# Designing a minibinder against beta-soluble NSF attachment protein

The target is beta-soluble NSF attachment protein from Sauria, possibly a single domain of it.

Target sequence: SANKCLLKVAGYAAQLEQYQKAVEIFEQVGTSTMDNPLLKHSAKDYFFKAALCHFLVDELNAKLALEKYEEMFPAFTDSRECKLLKKLLEAHEEQNCEAYTEAVKEFDSISRLDQWLTTMLLRIKKSIQGESEGDLK

Starting binder: NLEEELQYLIDKIIIEILVEIVRILKRILRRLKRQPNPSGPALILIIILKIIIRILKEIAMILARRAGRYERREWERRKRERERQQNQ

Co-folded model of the target and the binder:
Amino acid sequence: SANKCLLKVAGYAAQLEQYQKAVEIFEQVGTSTMDNPLLKHSAKDYFFKAALCHFLVDELNAKLALEKYEEMFPAFTDSRECKLLKKLLEAHEEQNCEAYTEAVKEFDSISRLDQWLTTMLLRIKKSIQGESEGDLK
Amino acid sequence: NLEEELQYLIDKIIIEILVEIVRILKRILRRLKRQPNPSGPALILIIILKIIIRILKEIAMILARRAGRYERREWERRKRERERQQNQ
């Protein structure tokens, strides 16, 4: 129940673009649940959300976070969430919005995205497009 | 131990510096790539920047893996201490 409150705060922090605050909370909950056999299936979701928040700060931060999460929680490496993140990072580096969208659609087809995830993923996609605009002047 | 903790702190500082350097280099690279008729030297600089960015990212990834291993070991150590205190 304490984790439920923390997760709500992290979710709102990310919506308010306070991504570092969201990262701290998602990582805290992730590390507290990753070794509990009843909760460890949920831990991948928290590291996934933390990684998305890192991504919104800087794509390299997301790559570095994945290295840490795979070391901390080896089961994360094989998760659908980790595999999606790697595809999104590759698409972002290549500035390939089509590959990005296709990866998200594939993930969504198996497991419907909620509003929060949709919002974060669209913000990241916009950063691909905004890099052209950010370089003007 | 103290040596491992010092290495971890140094790794985190270096990672932060590398992230900022990569951010700056990416900005420069984007400006160069937007030129419609790049000169020969400009094309060479684009290639060099891509290589430098790749190398710096790889270094940051290596350091992040090492820092992550330290964090895992510290998490496990603290877990064992909590379990020991609960059993007393």

All structures and binding changes here are computed predictions, not measurements.

## Round 1

Q: What does R54K do in the binder's second helix?

A: Predicted binding is unchanged. Neither arginine nor lysine holds a steady target contact here, so the starting design remains the baseline.

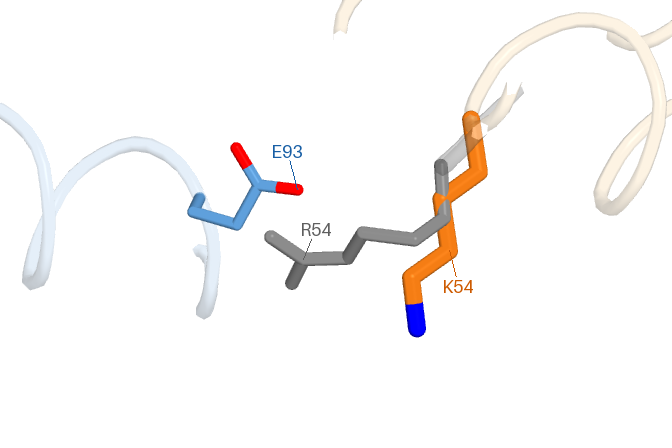
R54K near target Glu93, with the old side chain gray, the new one orange and target residues blue. Each close-up shows one of several predicted models, with close polar atoms joined by dashes; the text follows the consensus of the predictions, so the two can differ.

## Round 2

Q: How do R30E, R65Y and R72A fare together?

A: The variant ranks far lower. In the baseline, Arg65 forms a salt bridge with target Glu67, while Arg72 rests on target Met72 and hydrogen-bonds to its backbone. The binder now sits differently, with Tyr65 against target Val9 and Ala72 against target Ser1. Losing these arginines plausibly unseats it, but their effects cannot be separated from that of R30E.

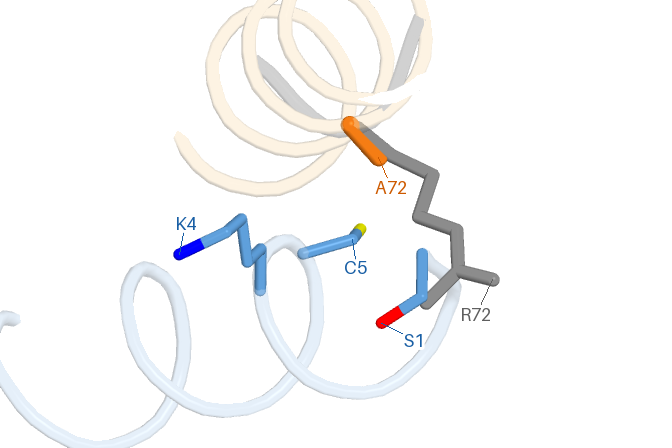
R72A with target Ser1, Lys4 and Cys5, the old binder overlaid on the new pose.

## Round 3

Q: What follows from R30L, A60P and E71A?

A: Predicted binding is greatly reduced, and no reliable bound arrangement emerges. Binder Ala60 normally lies against target Leu64, and binder Glu71 pairs with target Lys68. Proline may distort the second helix, though it is not tested alone.

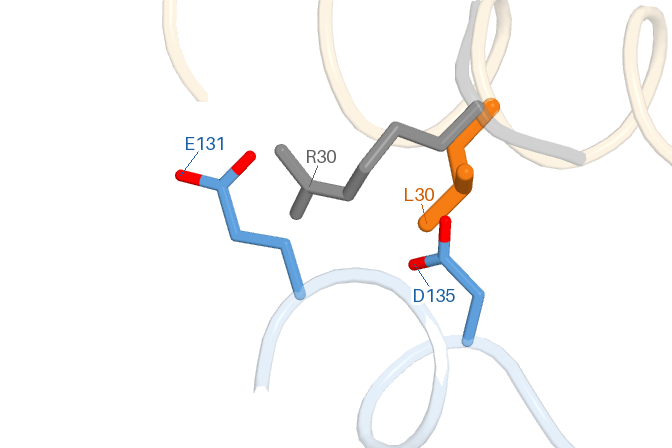
R30L with target Glu131 and Asp135, the variant overlaid on the baseline pose.

## Round 4

Q: How does R34K affect the first helix's contacts?

A: Predicted binding stays level. Arg34 grazes target Leu136, and lysine instead grazes target Gly134 and Asp135. Such glancing contacts seem to count for little.

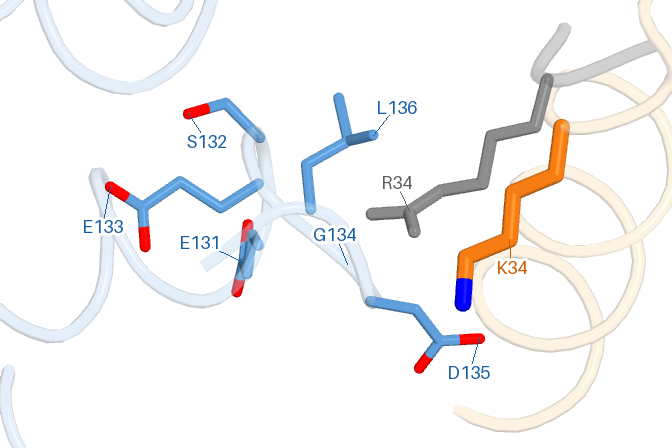
R34K beside the target stretch from Glu131 to Leu136.

## Round 5

Q: What happens with R23P, M61W and R65V?

A: The set is computed to be highly unfavorable, and the binder's placement becomes uncertain. It removes the arginines that pair with target Asp58 and Glu67, and puts a bulky ring where Met61 fits against target Lys63, Leu64 and Glu67. Any of these could contribute, as could proline in the first helix.

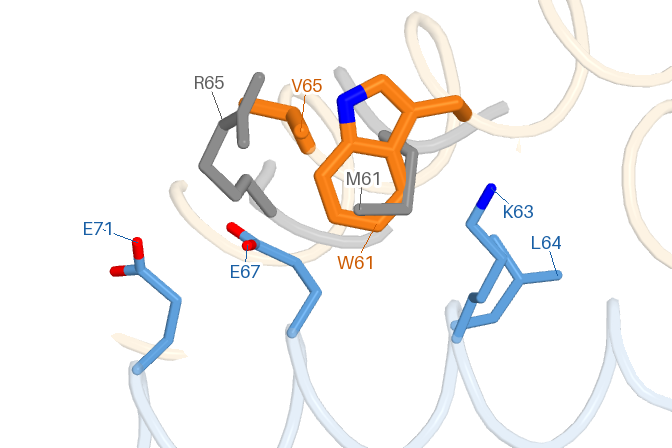
M61W and R65V with target Lys63, Leu64, Glu67 and Glu71.

## Round 6

Q: What is the effect of R31M?

A: The variant ranks about the same. This first-helix position has no lasting target contact with either side chain, which probably explains why its charge is dispensable.

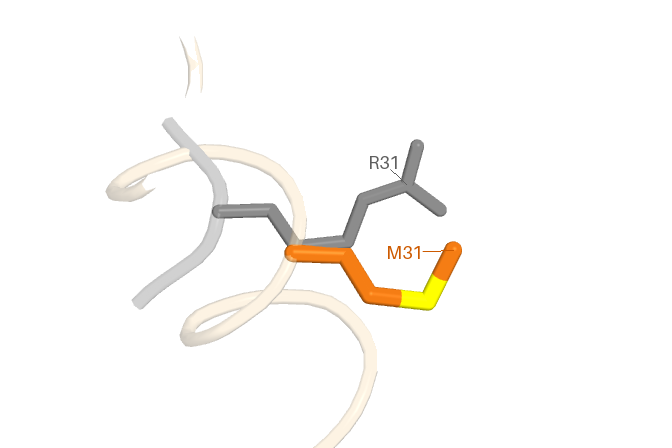
R31M, with no target residue close enough to draw.

## Round 7

Q: Where do R30M, K57I and R69P leave the design?

A: They are predicted to weaken binding sharply. Ile57 still touches target Leu60 but cannot keep lysine's salt bridges to target Glu59 and Glu93. Pro69 gives up the salt bridge to target Glu71. Binder Ala60, Met61 and Ala64 all leave target Leu64, which binder Ile15 now meets, suggesting that the helices shift.

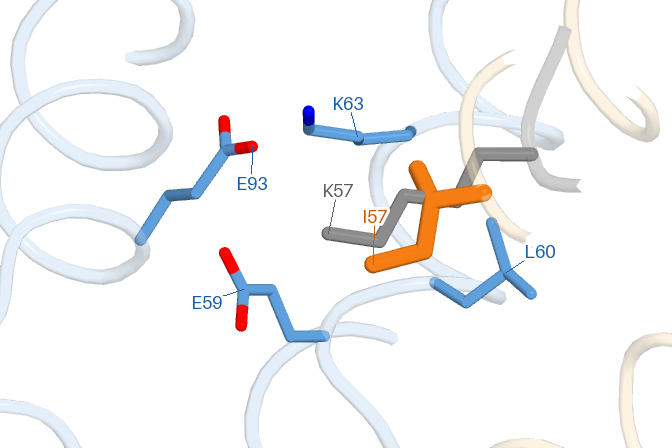
K57I with target Glu59, Leu60, Lys63 and Glu93.

## Round 8

Q: What does R72N do in the second helix?

A: It is predicted to impair binding severely. Yet asparagine keeps both the packing on target Met72 and the hydrogen bond to its backbone. Elsewhere, binder Lys57 loses target Glu59 and binder Trp75 loses target Met72. Arginine's length or charge may matter, but the local contacts do not explain so large a drop.

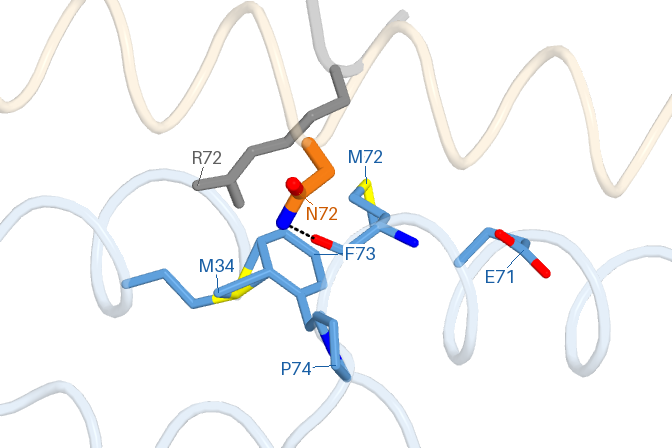
R72N with target Met34, Glu71, Met72, Phe73 and Pro74.

## Round 9

Q: How does the binder respond to R23K, R30K and W75F?

A: Predicted binding is essentially unchanged, so the baseline stands. Lys23 touches target Asp58 without arginine's salt bridge. Phe75 loses tryptophan's hydrogen bond to the backbone of target Thr31 and its contact with target Met72, but lies against target Thr31, Met34 and Asp35. An aromatic ring may be enough there.

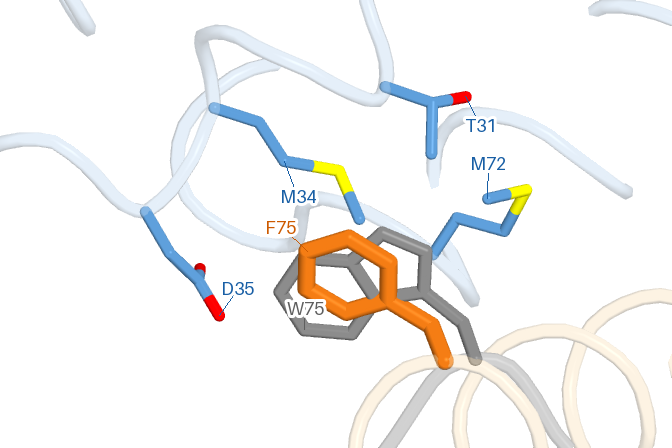
W75F with target Thr31, Met34, Asp35 and Met72.

## Round 10

Q: What comes of R65N alone?

A: The design ranks far lower and has no dependable pose. Asparagine is short and neutral, so it cannot reproduce arginine's salt bridge to target Glu67. This single mutation points to Arg65 as an anchor, and its loss may also underlie rounds 2 and 5.

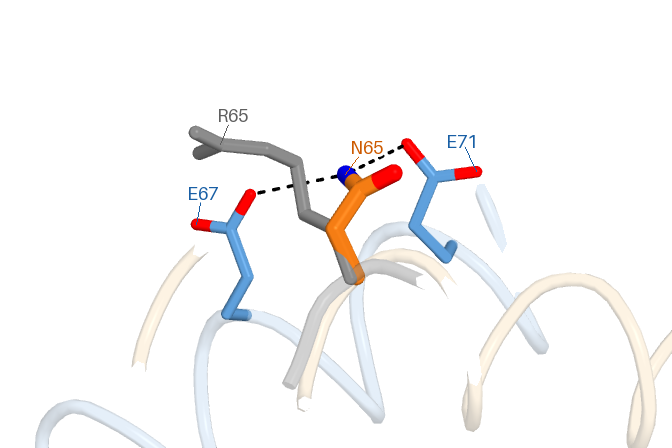
R65N with target Glu67 and Glu71.

## Round 11

Q: How do R27Y, K57P and A64E change things?

A: Predicted binding is much reduced. Position 27 makes no steady contact either way. Pro57 stays on target Leu60 without lysine's salt bridges, while Glu64 touches target Leu64 and Lys68. Binder Lys26, Ala60 and Glu71 lose target Glu59, Leu64 and Lys68, respectively. A helical proline and a charge beside leucine are both plausible causes.

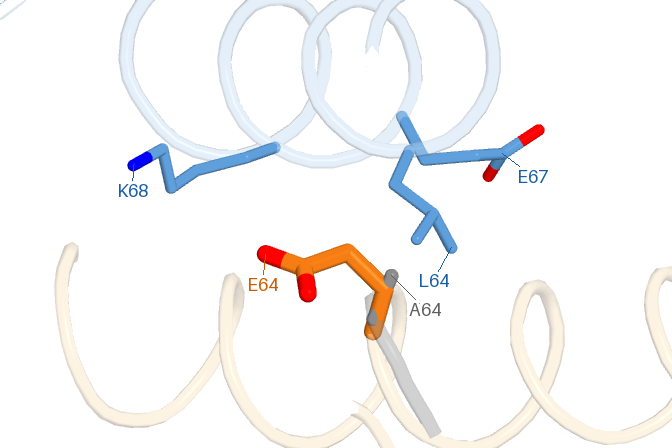
A64E with target Leu64, Glu67 and Lys68.

## Round 12

Q: What does E71Q do in the second helix?

A: It is predicted to improve binding, and becomes the baseline. The binder's glutamate formed a salt bridge with target Lys68, whereas glutamine settles against target Met72. A neutral side chain may better suit a spot near that methionine and the acidic target Glu71. Binder Lys57 and Trp75 lose the same contacts as in round 8, so those losses alone are unlikely to explain that earlier drop.

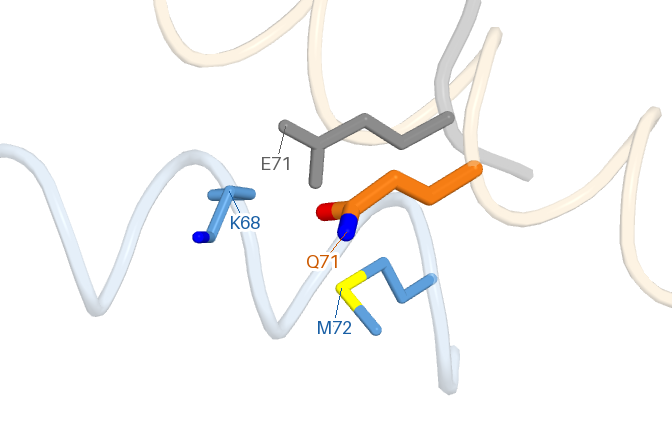
E71Q with target Lys68 and Met72.

## Round 13

Q: What do R34M, A67Q and G68S bring?

A: This variant ranks lower. Met34 only brushes target Gly134, Gln67 finds no steady partner, and Ser68 meets target Glu71. Binder Lys26 and Lys57 gain salt bridges, but binder Ala60 and Ala64 leave target Leu64, and Arg65 comes off target Glu71. The lost packing may outweigh the added charge pairs.

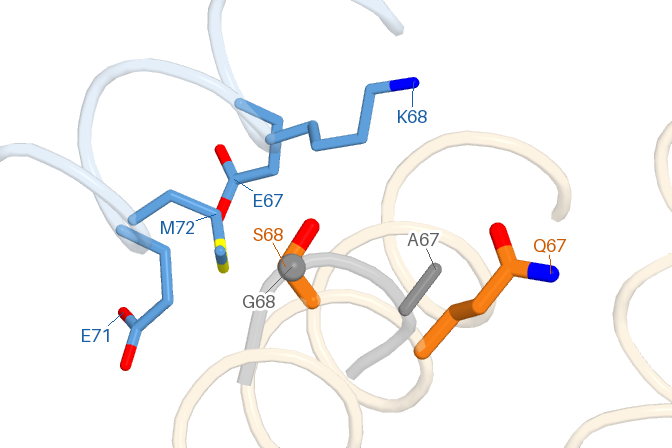
G68S and A67Q with target Glu67, Lys68, Glu71 and Met72.

## Round 14

Q: What is the result of R23L, M61L and R69P?

A: The combination is computed to be unfavorable. Leu23 and Pro69 cannot form the arginines' salt bridges to target Asp58 and Glu71. Leu61 keeps target Lys63 and Leu64 but loses Glu67. As in round 7, which shares R69P, binder Ala60 and Ala64 slip off target Leu64, hinting that proline displaces the helix.

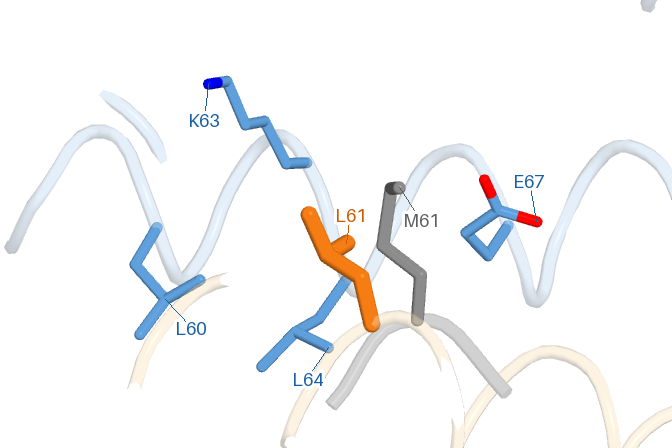
M61L with target Leu60, Lys63, Leu64 and Glu67.

## Round 15

Q: How do R30Q, R65K and Q71N perform?

A: They are predicted to weaken binding greatly, with no well-defined complex. Baseline Arg65 spans target Glu67 and Glu71, and Gln71 reaches target Met72. Lysine keeps the charge but lacks arginine's broad hydrogen-bonding tip, and asparagine is shorter than glutamine. Either could matter, and neither is isolated.

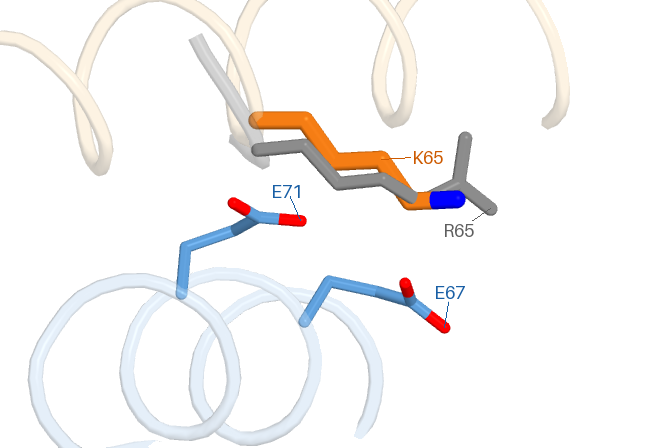
R65K with target Glu67 and Glu71, the variant overlaid on the baseline pose.

## Round 16

Q: What difference does E16A make?

A: Predicted binding is unchanged. Neither side chain engages the target from this first-helix position. Binder Arg69 loses its salt bridge with target Glu71, at no evident cost.

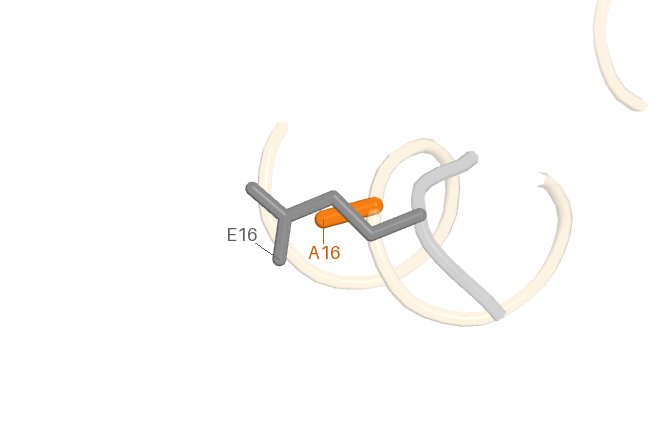
E16A, with no target residue within drawing range.

## Round 17

Q: What happens with M61N, R65H and R72K?

A: The design ranks much lower, and the binder cannot be placed with confidence. Polar asparagine replaces the methionine lying on target Leu64, and the arginines facing target Glu67 and Met72 both go. The result fits rounds 8 and 10, though it cannot apportion blame.

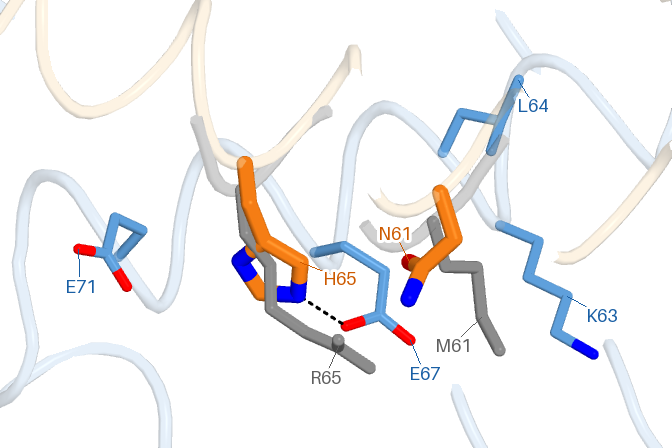
M61N and R65H with target Lys63, Leu64, Glu67 and Glu71.

## Round 18

Q: How do M61V, A67V and Q71M compare with the baseline?

A: Predicted binding is improved, and all three carry forward. Val61 keeps only target Glu67 of methionine's partners. Val67 rests on target Lys68, which alanine merely grazed, and Met71 covers both target Lys68 and Met72. Nonpolar side chains plausibly suit lysine's hydrocarbon stem and the adjacent methionine, but the credit belongs to the set.

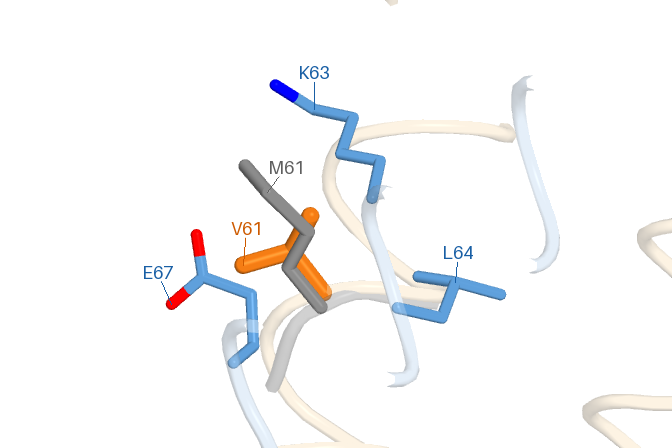
M61V with target Lys63, Leu64 and Glu67.

## Round 19

Q: What does R34K do on this baseline?

A: Predicted binding is again unchanged, and the mutation is not kept. Arginine skims target Gly134 and Lys137, while lysine holds no steady contact.

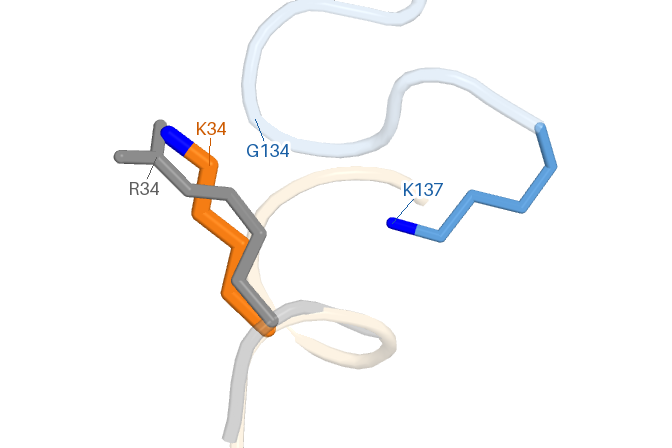
R34K with target Gly134 and Lys137.

## The final design

The best design comes from round 18. It carries M61V, A67V and E71M, ranks far higher than the start, and has a confidently predicted interface.

Final binder: NLEEELQYLIDKIIIEILVEIVRILKRILRRLKRQPNPSGPALILIIILKIIIRILKEIAVILARRVGRYMRREWERRKRERERQQNQ

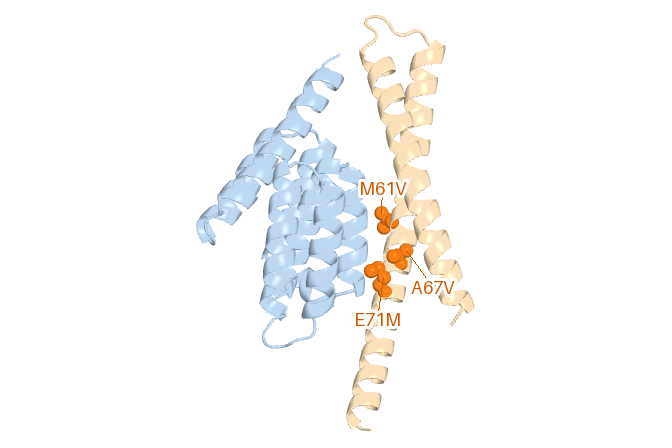
The final complex, with the target pale blue, the binder pale orange and side chains that differ from the start as orange spheres.

## What the target wants

The predictions favor a nonpolar core bordered by positive charges. Binder Val19, Val22 and the stem of Lys57 cover target Leu60, while the small Ala60 and Ala64 lie against target Leu64. Binder Arg23, Lys26, Arg65 and Arg69 pair with target Asp58, Glu59, Glu67 and Glu71, respectively.

Arginine is most clearly favored at binder positions 65 and 72, where asparagine alone sharply reduces predicted binding. In the final model, Arg72 contacts target Met34 and Met72 and forms a salt bridge with target Asp35. Binder position 71 favors a long, neutral side chain that reaches target Met72, with methionine doing well alongside Val61 and Val67. An aromatic ring suits binder position 75, against target Met34 and Asp35, while positions 16, 31, 34 and 54 tolerate the single mutations tried.

The predictions argue against replacing Arg65 or Arg72, or pulling the second helix off target Leu64. Helical prolines also look best avoided, since every variant with a new one ranks lower, although always in company with other mutations.